# Swaps in a minibinder against PqqD

Target, coenzyme PQQ synthesis protein D (PqqD) from Terriglobus: MLKNMAIEIRGDSVIRRAEGWLSAWVGEELVMMSADTGTCISLSPTGGRTWELLETPRQLDSLVDELVHEYGATDDEVRTDVLTFLERLQKEGGITVGESTAA

Starting binder, 71 residues: SRHDFFSFYVFDIEELEEAEEDEEEEDETEALYRGLKRFLLENLNVSEEEFEEYAEDLYILLREFLEARNQ

Structure prediction before any mutation:
């Protein structure tokens, strides 16, 4: 029996903020702080905007689409960069990734 | 790849505390606020004017942070 919990981030994967993080903008940086671990993260404006969009859970495709429209970059560039960012943020415990049961 | 689009900087709360040698008995929130201000001005491209504009929100954040850690 395989209990495969390796969650590959797909276009329909649901990205959600993890619990225990507090945040506030300071200038163009969003500062996040984990009360559980003491880890702090300063995000560039695009990372901070992504965090804002995750105030509600979102599919990866939704995040990419918003960022493409907001910043005028290509889908491929944004998707690649967002995935790298989300993997790093997940490693720090900032988000969780779930699977969508839709379609 | 262009590193600026989604860059982020990770640090630990302990890096903020080393700057408090002159203060004997301040509110913990105030001490952490000063440490964070110093850290951001020295290590991230945040001007003092930018910091001051967001100071109230940041102070509230730090108070909530300390309350959560002290549970």
């Amino acid at each position: 029996m395989l209990k495969n919990m390796a969650i590959e981030i797909r276009g329909d994967s649901v990205i959600r903020r993890a619990e225990g993080w507090l945040s506030a903008w300071v200038g163009e940086e969003l500062v996040m702080m984990s009360a559980d671990t003491g880890t702090c993260i300063s995000l560039s404006p695009t990372g901070g905007r992504t965090w804002e969009l995750l105030e509600t859970p979102r599919q990866l495709d939704s995040l990419v689409d918003e960022l493409v429209h907001e910043y005028g970059a290509t889908d491929d560039e944004v998707r690649t960069d967002v995935l790298t960012f989300l993997e790093r943020l997940q490693k720090e415990g900032g988000i969780t990734v779930g699977e969508s049961t839709a379609a | 790849s262009r590193h600026d689009f989604f860059s982020f900087y990770v640090f630990d709360i302990e890096e903020l505390e080393e700057a408090e040698e002159d203060e004997e008995e301040e509110d913990e929130t105030e001490a952490l606020y000063r440490g964070l201000k110093r850290f951001l001005l020295e290590n991230l491209n945040v001007s003092e004017e930018e910091f001051e504009e967001y100071a109230e929100d940041l102070y509230i954040l730090l108070r909530e942070f300390l309350e959560a850690r002290n549970q």

The site had three adjoining parts. The binder's opening loop and strand placed F6 and F8 against the target's helices, around target T46, F85 and R88. The binder backbone from S7 to I13 ran alongside target G38 to S44, joined to it by hydrogen bonds. The binder's second and third helices covered the target's strands from L22 to A35.

All structures and binding effects described here were computed, and none was measured. Each variant was made from the best design so far, and residues belong to the binder unless assigned to the target.

## 1. F5→Y + L58→V + L61→D

With F5→Y + L58→V + L61→D, predicted affinity fell sharply, and no reliable complex emerged. Loop residue F5 had rested on target T46 and Y71. In the third helix, L58 had met target V26, and L61 had covered target L22, S23, A24 and M33. Burying an aspartate on that largely nonpolar patch was probably costly, though the three swaps were not separated.

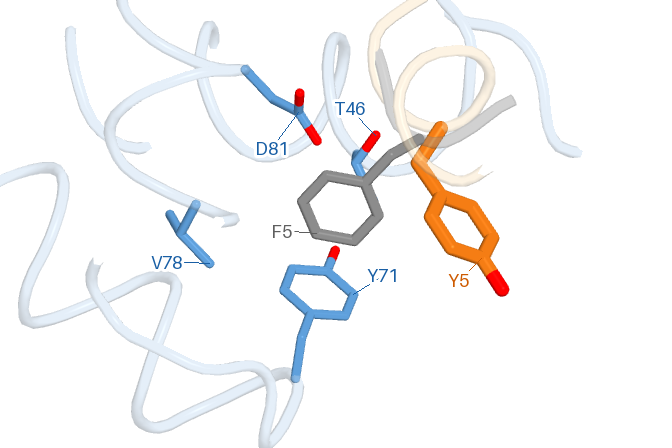
F5→Y, with the old side chain in gray, the new one in orange, and target T46, Y71, V78 and D81 in blue. Throughout, dashed lines are the polar contacts of just the one model drawn; a bond that most other predictions lack is treated as absent in the text.

## 2. F6→H + V10→G + V46→L

F6→H + V10→G + V46→L left predicted affinity about level, so the starting design stayed. H6 kept a ring against target T46, D81 and F85, trading contact with target G47 and V82 for hydrogen bonds to target T46, T50 and D81. G10 gave up target E92, while L46 reached target V26 and G27. Gains and losses may have cancelled.

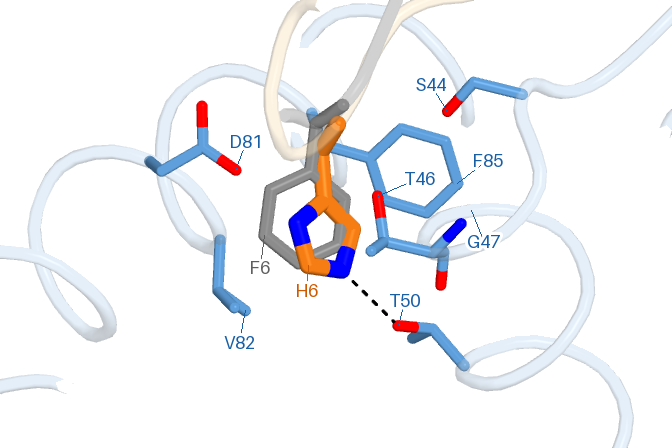
F6→H among target T46, T50, D81, V82 and F85.

## 3. L61→W + F65→L + A68→N

The variant L61→W + F65→L + A68→N was far inferior by the score and could not be placed on the target with confidence. L61 and F65 had shared target M33 from successive helical turns, while A68 only grazed target A35. Tryptophan may have crowded this surface, or leucine may have covered it less well than the flat phenyl ring.

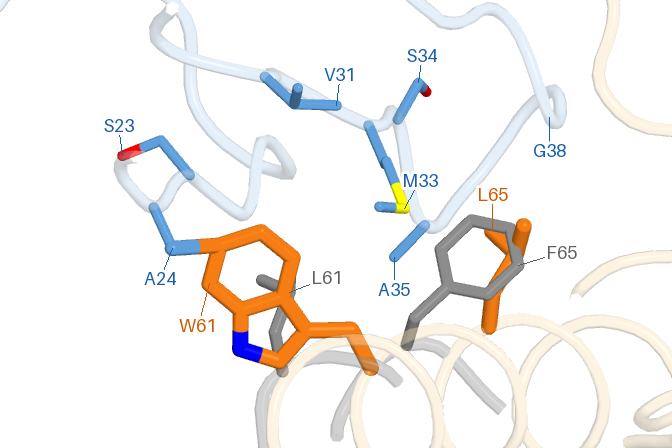
L61→W and F65→L beside target S23, A24, M33, S34 and A35.

## 4. Y9→W + F11→M + I13→F

Predicted affinity fell with Y9→W + F11→M + I13→F. All three positions kept their backbone hydrogen bonds, to target S42, C40 and G38 respectively. M11 lacked the old ring's packing against target C40 and I41, F13 added target M33, and F5 lost a hydrogen bond to target S44. Since the strand pairing survived, side-chain fit seemed the likelier problem.

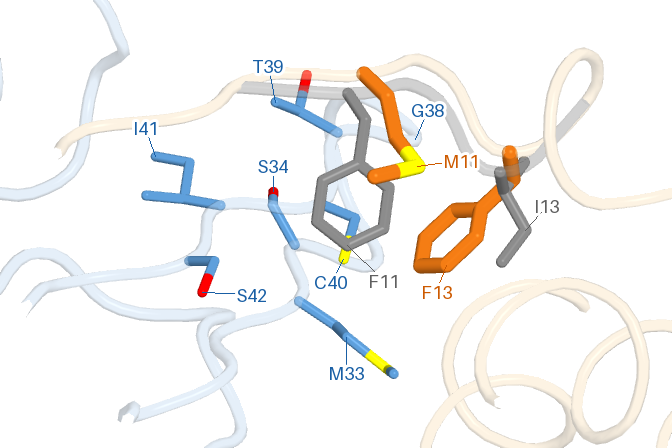
I13→F and F11→M near target M33, G38, C40 and I41.

## 5. F6→W

F6→W alone raised predicted affinity and was carried forward. The phenylalanine had sat in a pocket between the target's helices, touching target T46, G47, D81, V82 and F85. Tryptophan kept all but G47 and extended to target L67, Y71 and V78. It also hydrogen-bonded to target T50 and the backbone of target T46. The larger ring plausibly filled the pocket better, outweighing the hydrogen bonds that neighbouring F5 lost.

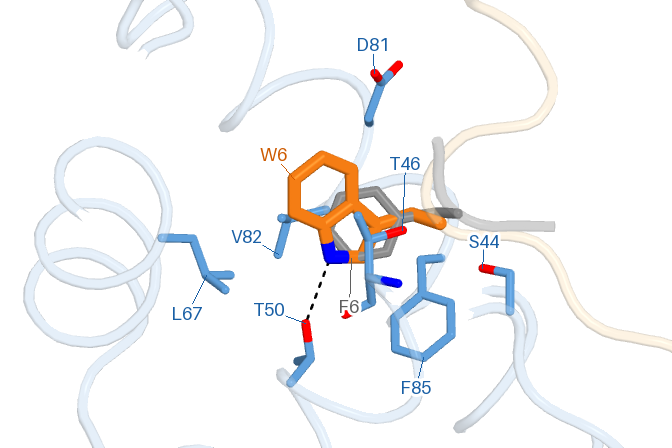
F6→W among target T46, T50, L67, D81, V82 and F85.

## 6. L44→H + Y54→R + L61→I

By the score, L44→H + Y54→R + L61→I was inferior to the best design so far. H44 gained a hydrogen bond to target E29, and R54 gained one to the backbone of target W25. However, position 54 lost target G27, and the β-branched I61 no longer reached target M33. The new polar contacts apparently did not repay the thinner packing under the third helix.

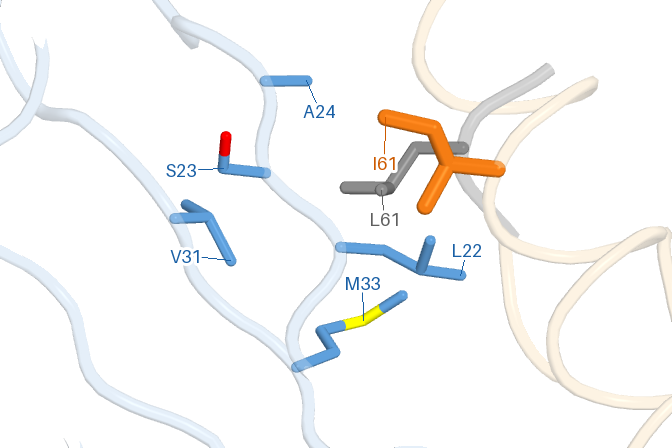
L61→I over target L22, S23, A24, V31 and M33.

## 7. S7→G + F11→M + R69→Y

Predicted affinity rose with S7→G + F11→M + R69→Y, and all three swaps joined W6 in the best design so far. G7 preserved the backbone bonds to target S44, and M11 held target C40 but not I41. Y69 exchanged a hydrogen bond to target A35 for packing that spanned target A35 and G38.

The opening loop also rearranged its contacts: D4 and F5 gained hydrogen bonds, while W6 lost those to target T46 and T50. Glycine's flexibility or tyrosine's broad face could have helped. M11 had also appeared in the inferior variant 4, so its own contribution remained unclear.

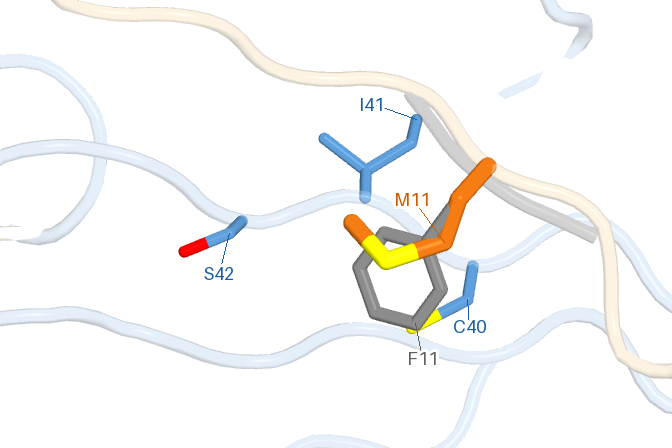
F11→M alongside target C40, I41 and S42.

## 8. L44→A + L61→A + Y69→K

L44→A + L61→A + Y69→K lowered predicted affinity. A44 still met target E29, but A61 retained only target L22, losing target S23 and A24. K69 kept target A35 without reaching G38. Both helix swaps reduced coverage of the target, a reasonable explanation for the decline.

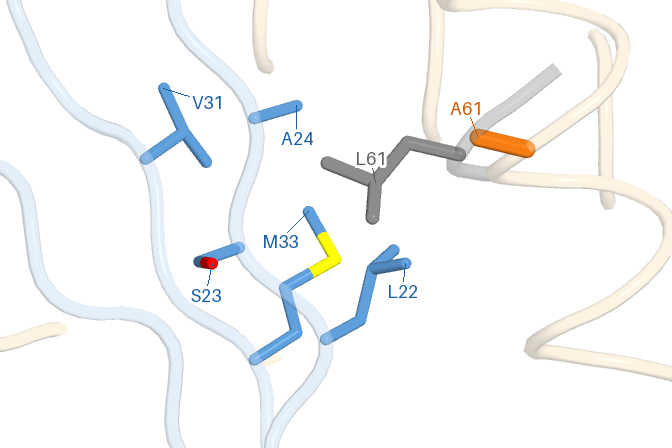
L61→A facing target L22, S23, A24, V31 and M33.

## 9. M11→Q + L32→F + L44→M

M11→Q + L32→F + L44→M was roughly equal by the score and was not kept. Q11 maintained the backbone bond to target C40 but lost the packing there. F32, in the second helix, newly reached target M33 and C40, and M44 spread from target E29 onto S42 and L43. These additions may merely have offset the loss at position 11.

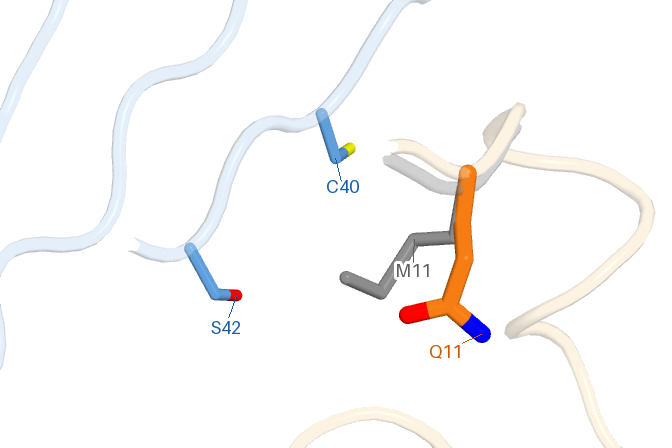
M11→Q next to target C40 and S42.

## 10. D12→L

The single swap D12→L sent predicted affinity steeply down, leaving no dependable binding pose. D12, on the binder's strand, had only brushed target G38, so its contacts did not explain the result. The aspartate may have supported the local shape where the strand enters the first helix, or suited an exposed position better than leucine.

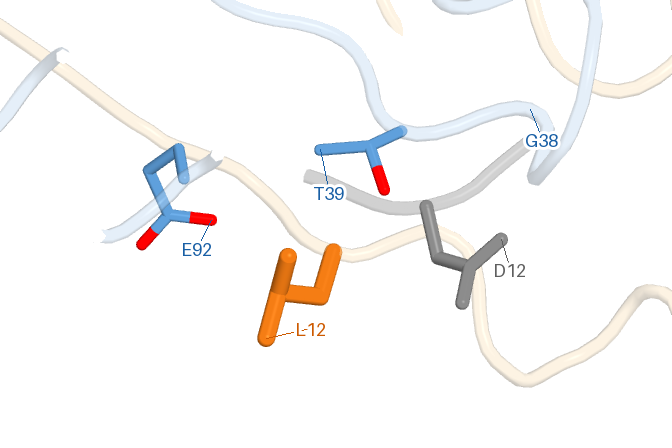
D12→L with target G38, T39 and E92.

## 11. I13→Y + Y54→V + Y69→G

The combination I13→Y + Y54→V + Y69→G proved far inferior by the score. Y13 still touched target G38 but lost its backbone hydrogen bond there. V54 met only target V26, where tyrosine had spanned target W25 to G27, and G69 made scant contact with target A35. Three separate parts of the interface thinned at once, and any could have contributed.

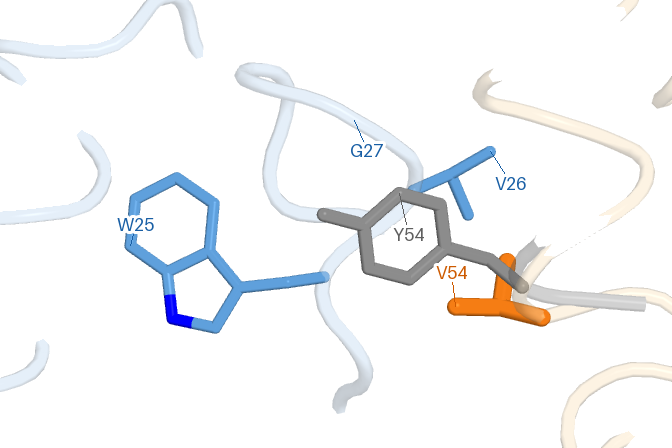
Y54→V against target W25, V26 and G27.

## 12. L16→Q + L44→K + F65→I

After L16→Q + L44→K + F65→I, predicted affinity fell a long way, and the binder's placement became uncertain. L16 had lightly touched target C40, and L44 had leaned on target E29. F65 had the broadest footprint, across target M33, S34, A35 and G38. Losing that ring was a plausible cause, as in variant 3, although neither variant isolated it.

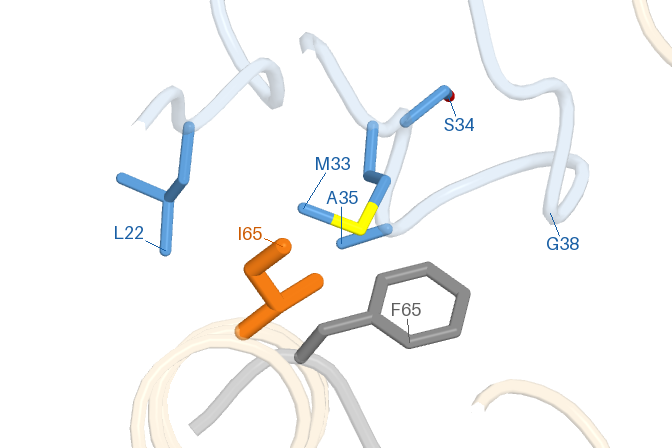
F65→I beside target L22, M33, S34, A35 and G38.

## 13. F5→H + F8→W + E64→R

F5→H + F8→W + E64→R came out inferior by the score. W8 stayed against target I41, L43, F85, R88 and L89, but lost target E92 and a hydrogen bond to target R88. H5 dropped its bond to target T46, while R64 gained packing against target L22. Unlike at position 6, tryptophan reached nothing new, and the loop's poorer hydrogen bonding may also have mattered.

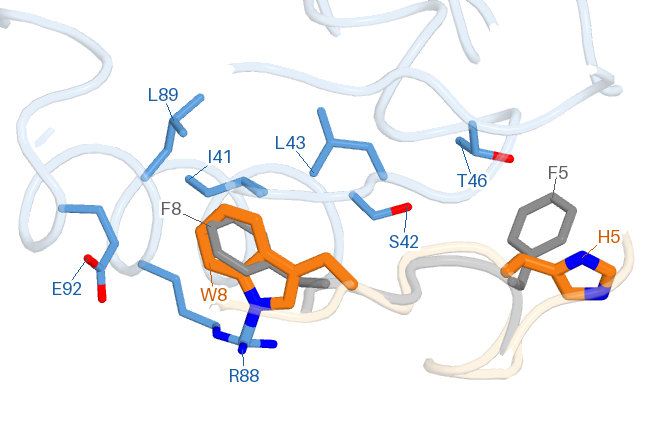
F8→W and F5→H with target I41, L43, T46, R88, L89 and E92.

## 14. F65→R

On its own, F65→R caused a large fall in predicted affinity, and no credible complex was obtained. The phenyl ring had lain across target M33, S34, A35 and G38, a patch of methionine and small, uncharged residues. A flexible, charged arginine would be expected to cover this poorly and to pay for shedding water. Here the loss could be assigned to position 65 alone.

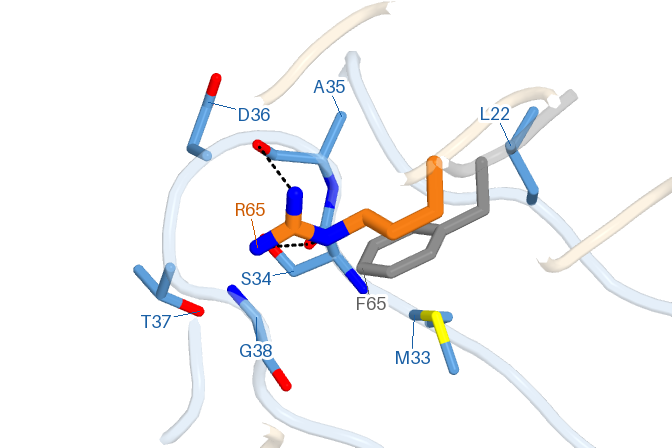
F65→R near target L22 and the target stretch from M33 to G38.

## 15. F8→V + E25→P + A68→K

F8→V + E25→P + A68→K was superior by the score and became the best design so far. V8 kept target L43, F85 and R88 but gave up target I41, L89 and E92. P25 had no lasting contact with the target, and K68 only skimmed target L22 and A35.

Elsewhere, F5 gained a backbone bond to target G47, L61 regained target M33, and E64 settled against target L22. The smaller valine may have let the loop seat differently, or proline may have stiffened its own loop. The swapped residues' direct contacts did not account for the gain.

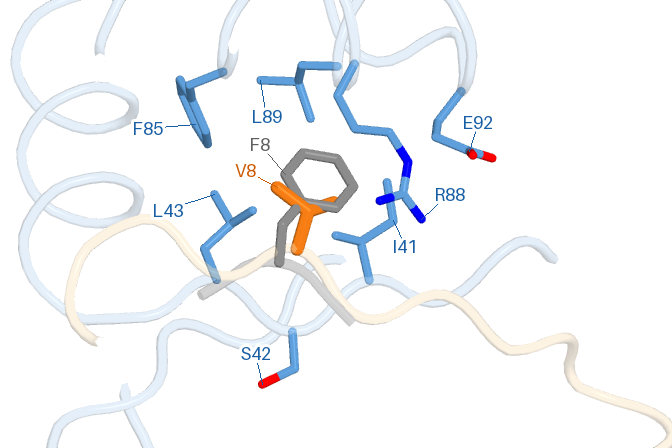
F8→V among target I41, L43, F85, R88, L89 and E92.

## 16. D12→F + I13→Q + Y54→T

Predicted affinity dropped heavily with D12→F + I13→Q + Y54→T. F12 gained packing against target C40, but Q13 lost the backbone bond to target G38, and T54 scarcely reached target W25 to G27. F5 also lost its backbone pairing with target T46 and G47. The losses at positions 13 and 54 echoed variant 11, and removing D12 may have added to the cost.

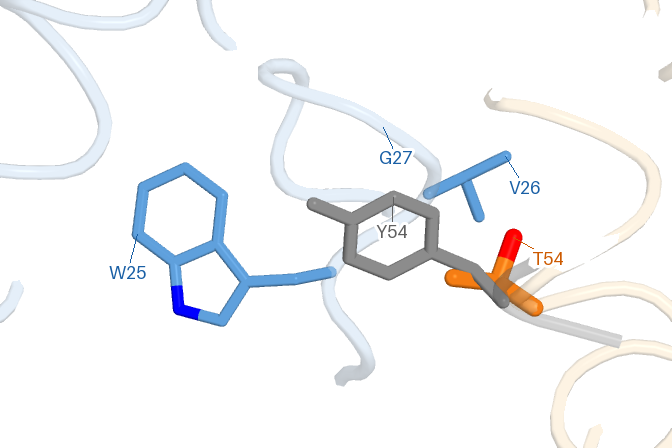
Y54→T facing target W25, V26 and G27.

## 17. Y9→L + V46→R + F65→V

By the score, Y9→L + V46→R + F65→V was far inferior. L9 kept the backbone bond to target S42 but no longer packed there, and R46 made only glancing contact with the acidic target E28 and E29. V65 touched target L22 and M33, leaving target S34, A35 and G38. This again suggested that an aliphatic side chain could not stand in for the ring.

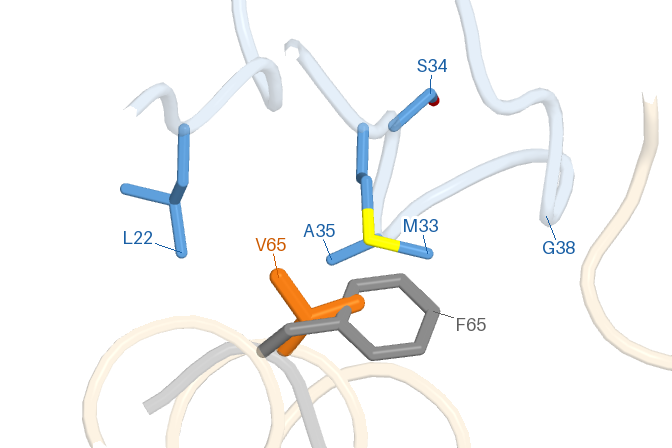
F65→V over target L22, M33, S34, A35 and G38.

## 18. L36→V + L44→I + L62→I

Predicted affinity was essentially unchanged by L36→V + L44→I + L62→I, and the swaps were not adopted. I44 and I62 preserved the contacts with target E29 and M33, respectively. The shorter V36 let go of target V31, but L40 picked it up, which may explain why these conservative changes were tolerated.

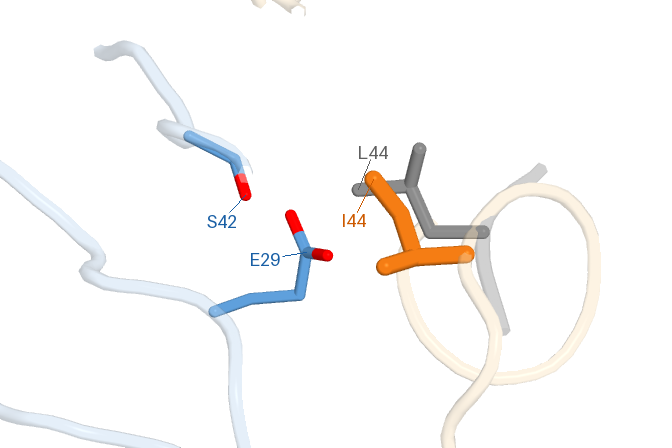
L44→I beside target E29 and S42.

## The final design

The overall best was variant 15, which was far superior to the start by the score and had a confidently predicted interface. It carried F6→W + S7→G + F8→V + F11→M + E25→P + A68→K + R69→Y.

Final binder: SRHDFWGVYVMDIEELEEAEEDEEPEDETEALYRGLKRFLLENLNVSEEEFEEYAEDLYILLREFLEKYNQ

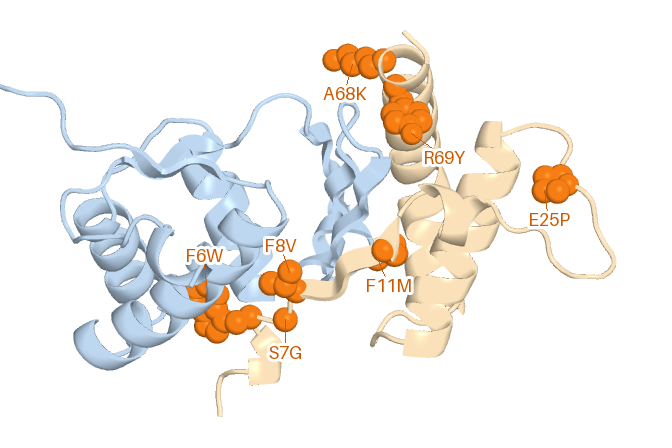
The final complex, with the target in pale blue, the binder in pale orange, and side chains that differ from the start as orange spheres.

## What this target wants from a binder

The predictions favored a large aromatic at binder position 6, in the pocket lined by target T46, V82 and F85. Tryptophan there was the only gain traced to a single swap. Nearby position 8 needed less bulk: valine sufficed, while tryptophan appeared in an inferior variant.

Along the target's strand, the favored designs kept backbone pairing from positions 7, 9, 11 and 13 to target S44, S42, C40 and G38. Glycine suited position 7, and position 11 accepted methionine or, alongside other swaps, glutamine. Y9, D12 and I13 were best left alone, with leucine at position 12 sharply lowering predicted affinity despite the aspartate's slight contact.

On the third helix, the predictions favored tyrosine at 54 over target W25 to G27, leucine at 61 over target L22 to A24, and phenylalanine at 65 over target M33 to A35, with Y69 extending the cover. Every variant that replaced Y54, L61 or F65 was inferior by the score, although only F65→R was tested alone. Conservative hydrophobic swaps were tolerated at positions 36, 44 and 62. The changes to avoid, on these predictions, were adding charge at 54, 61 or 65, shrinking those side chains, and breaking the backbone bond to target G38.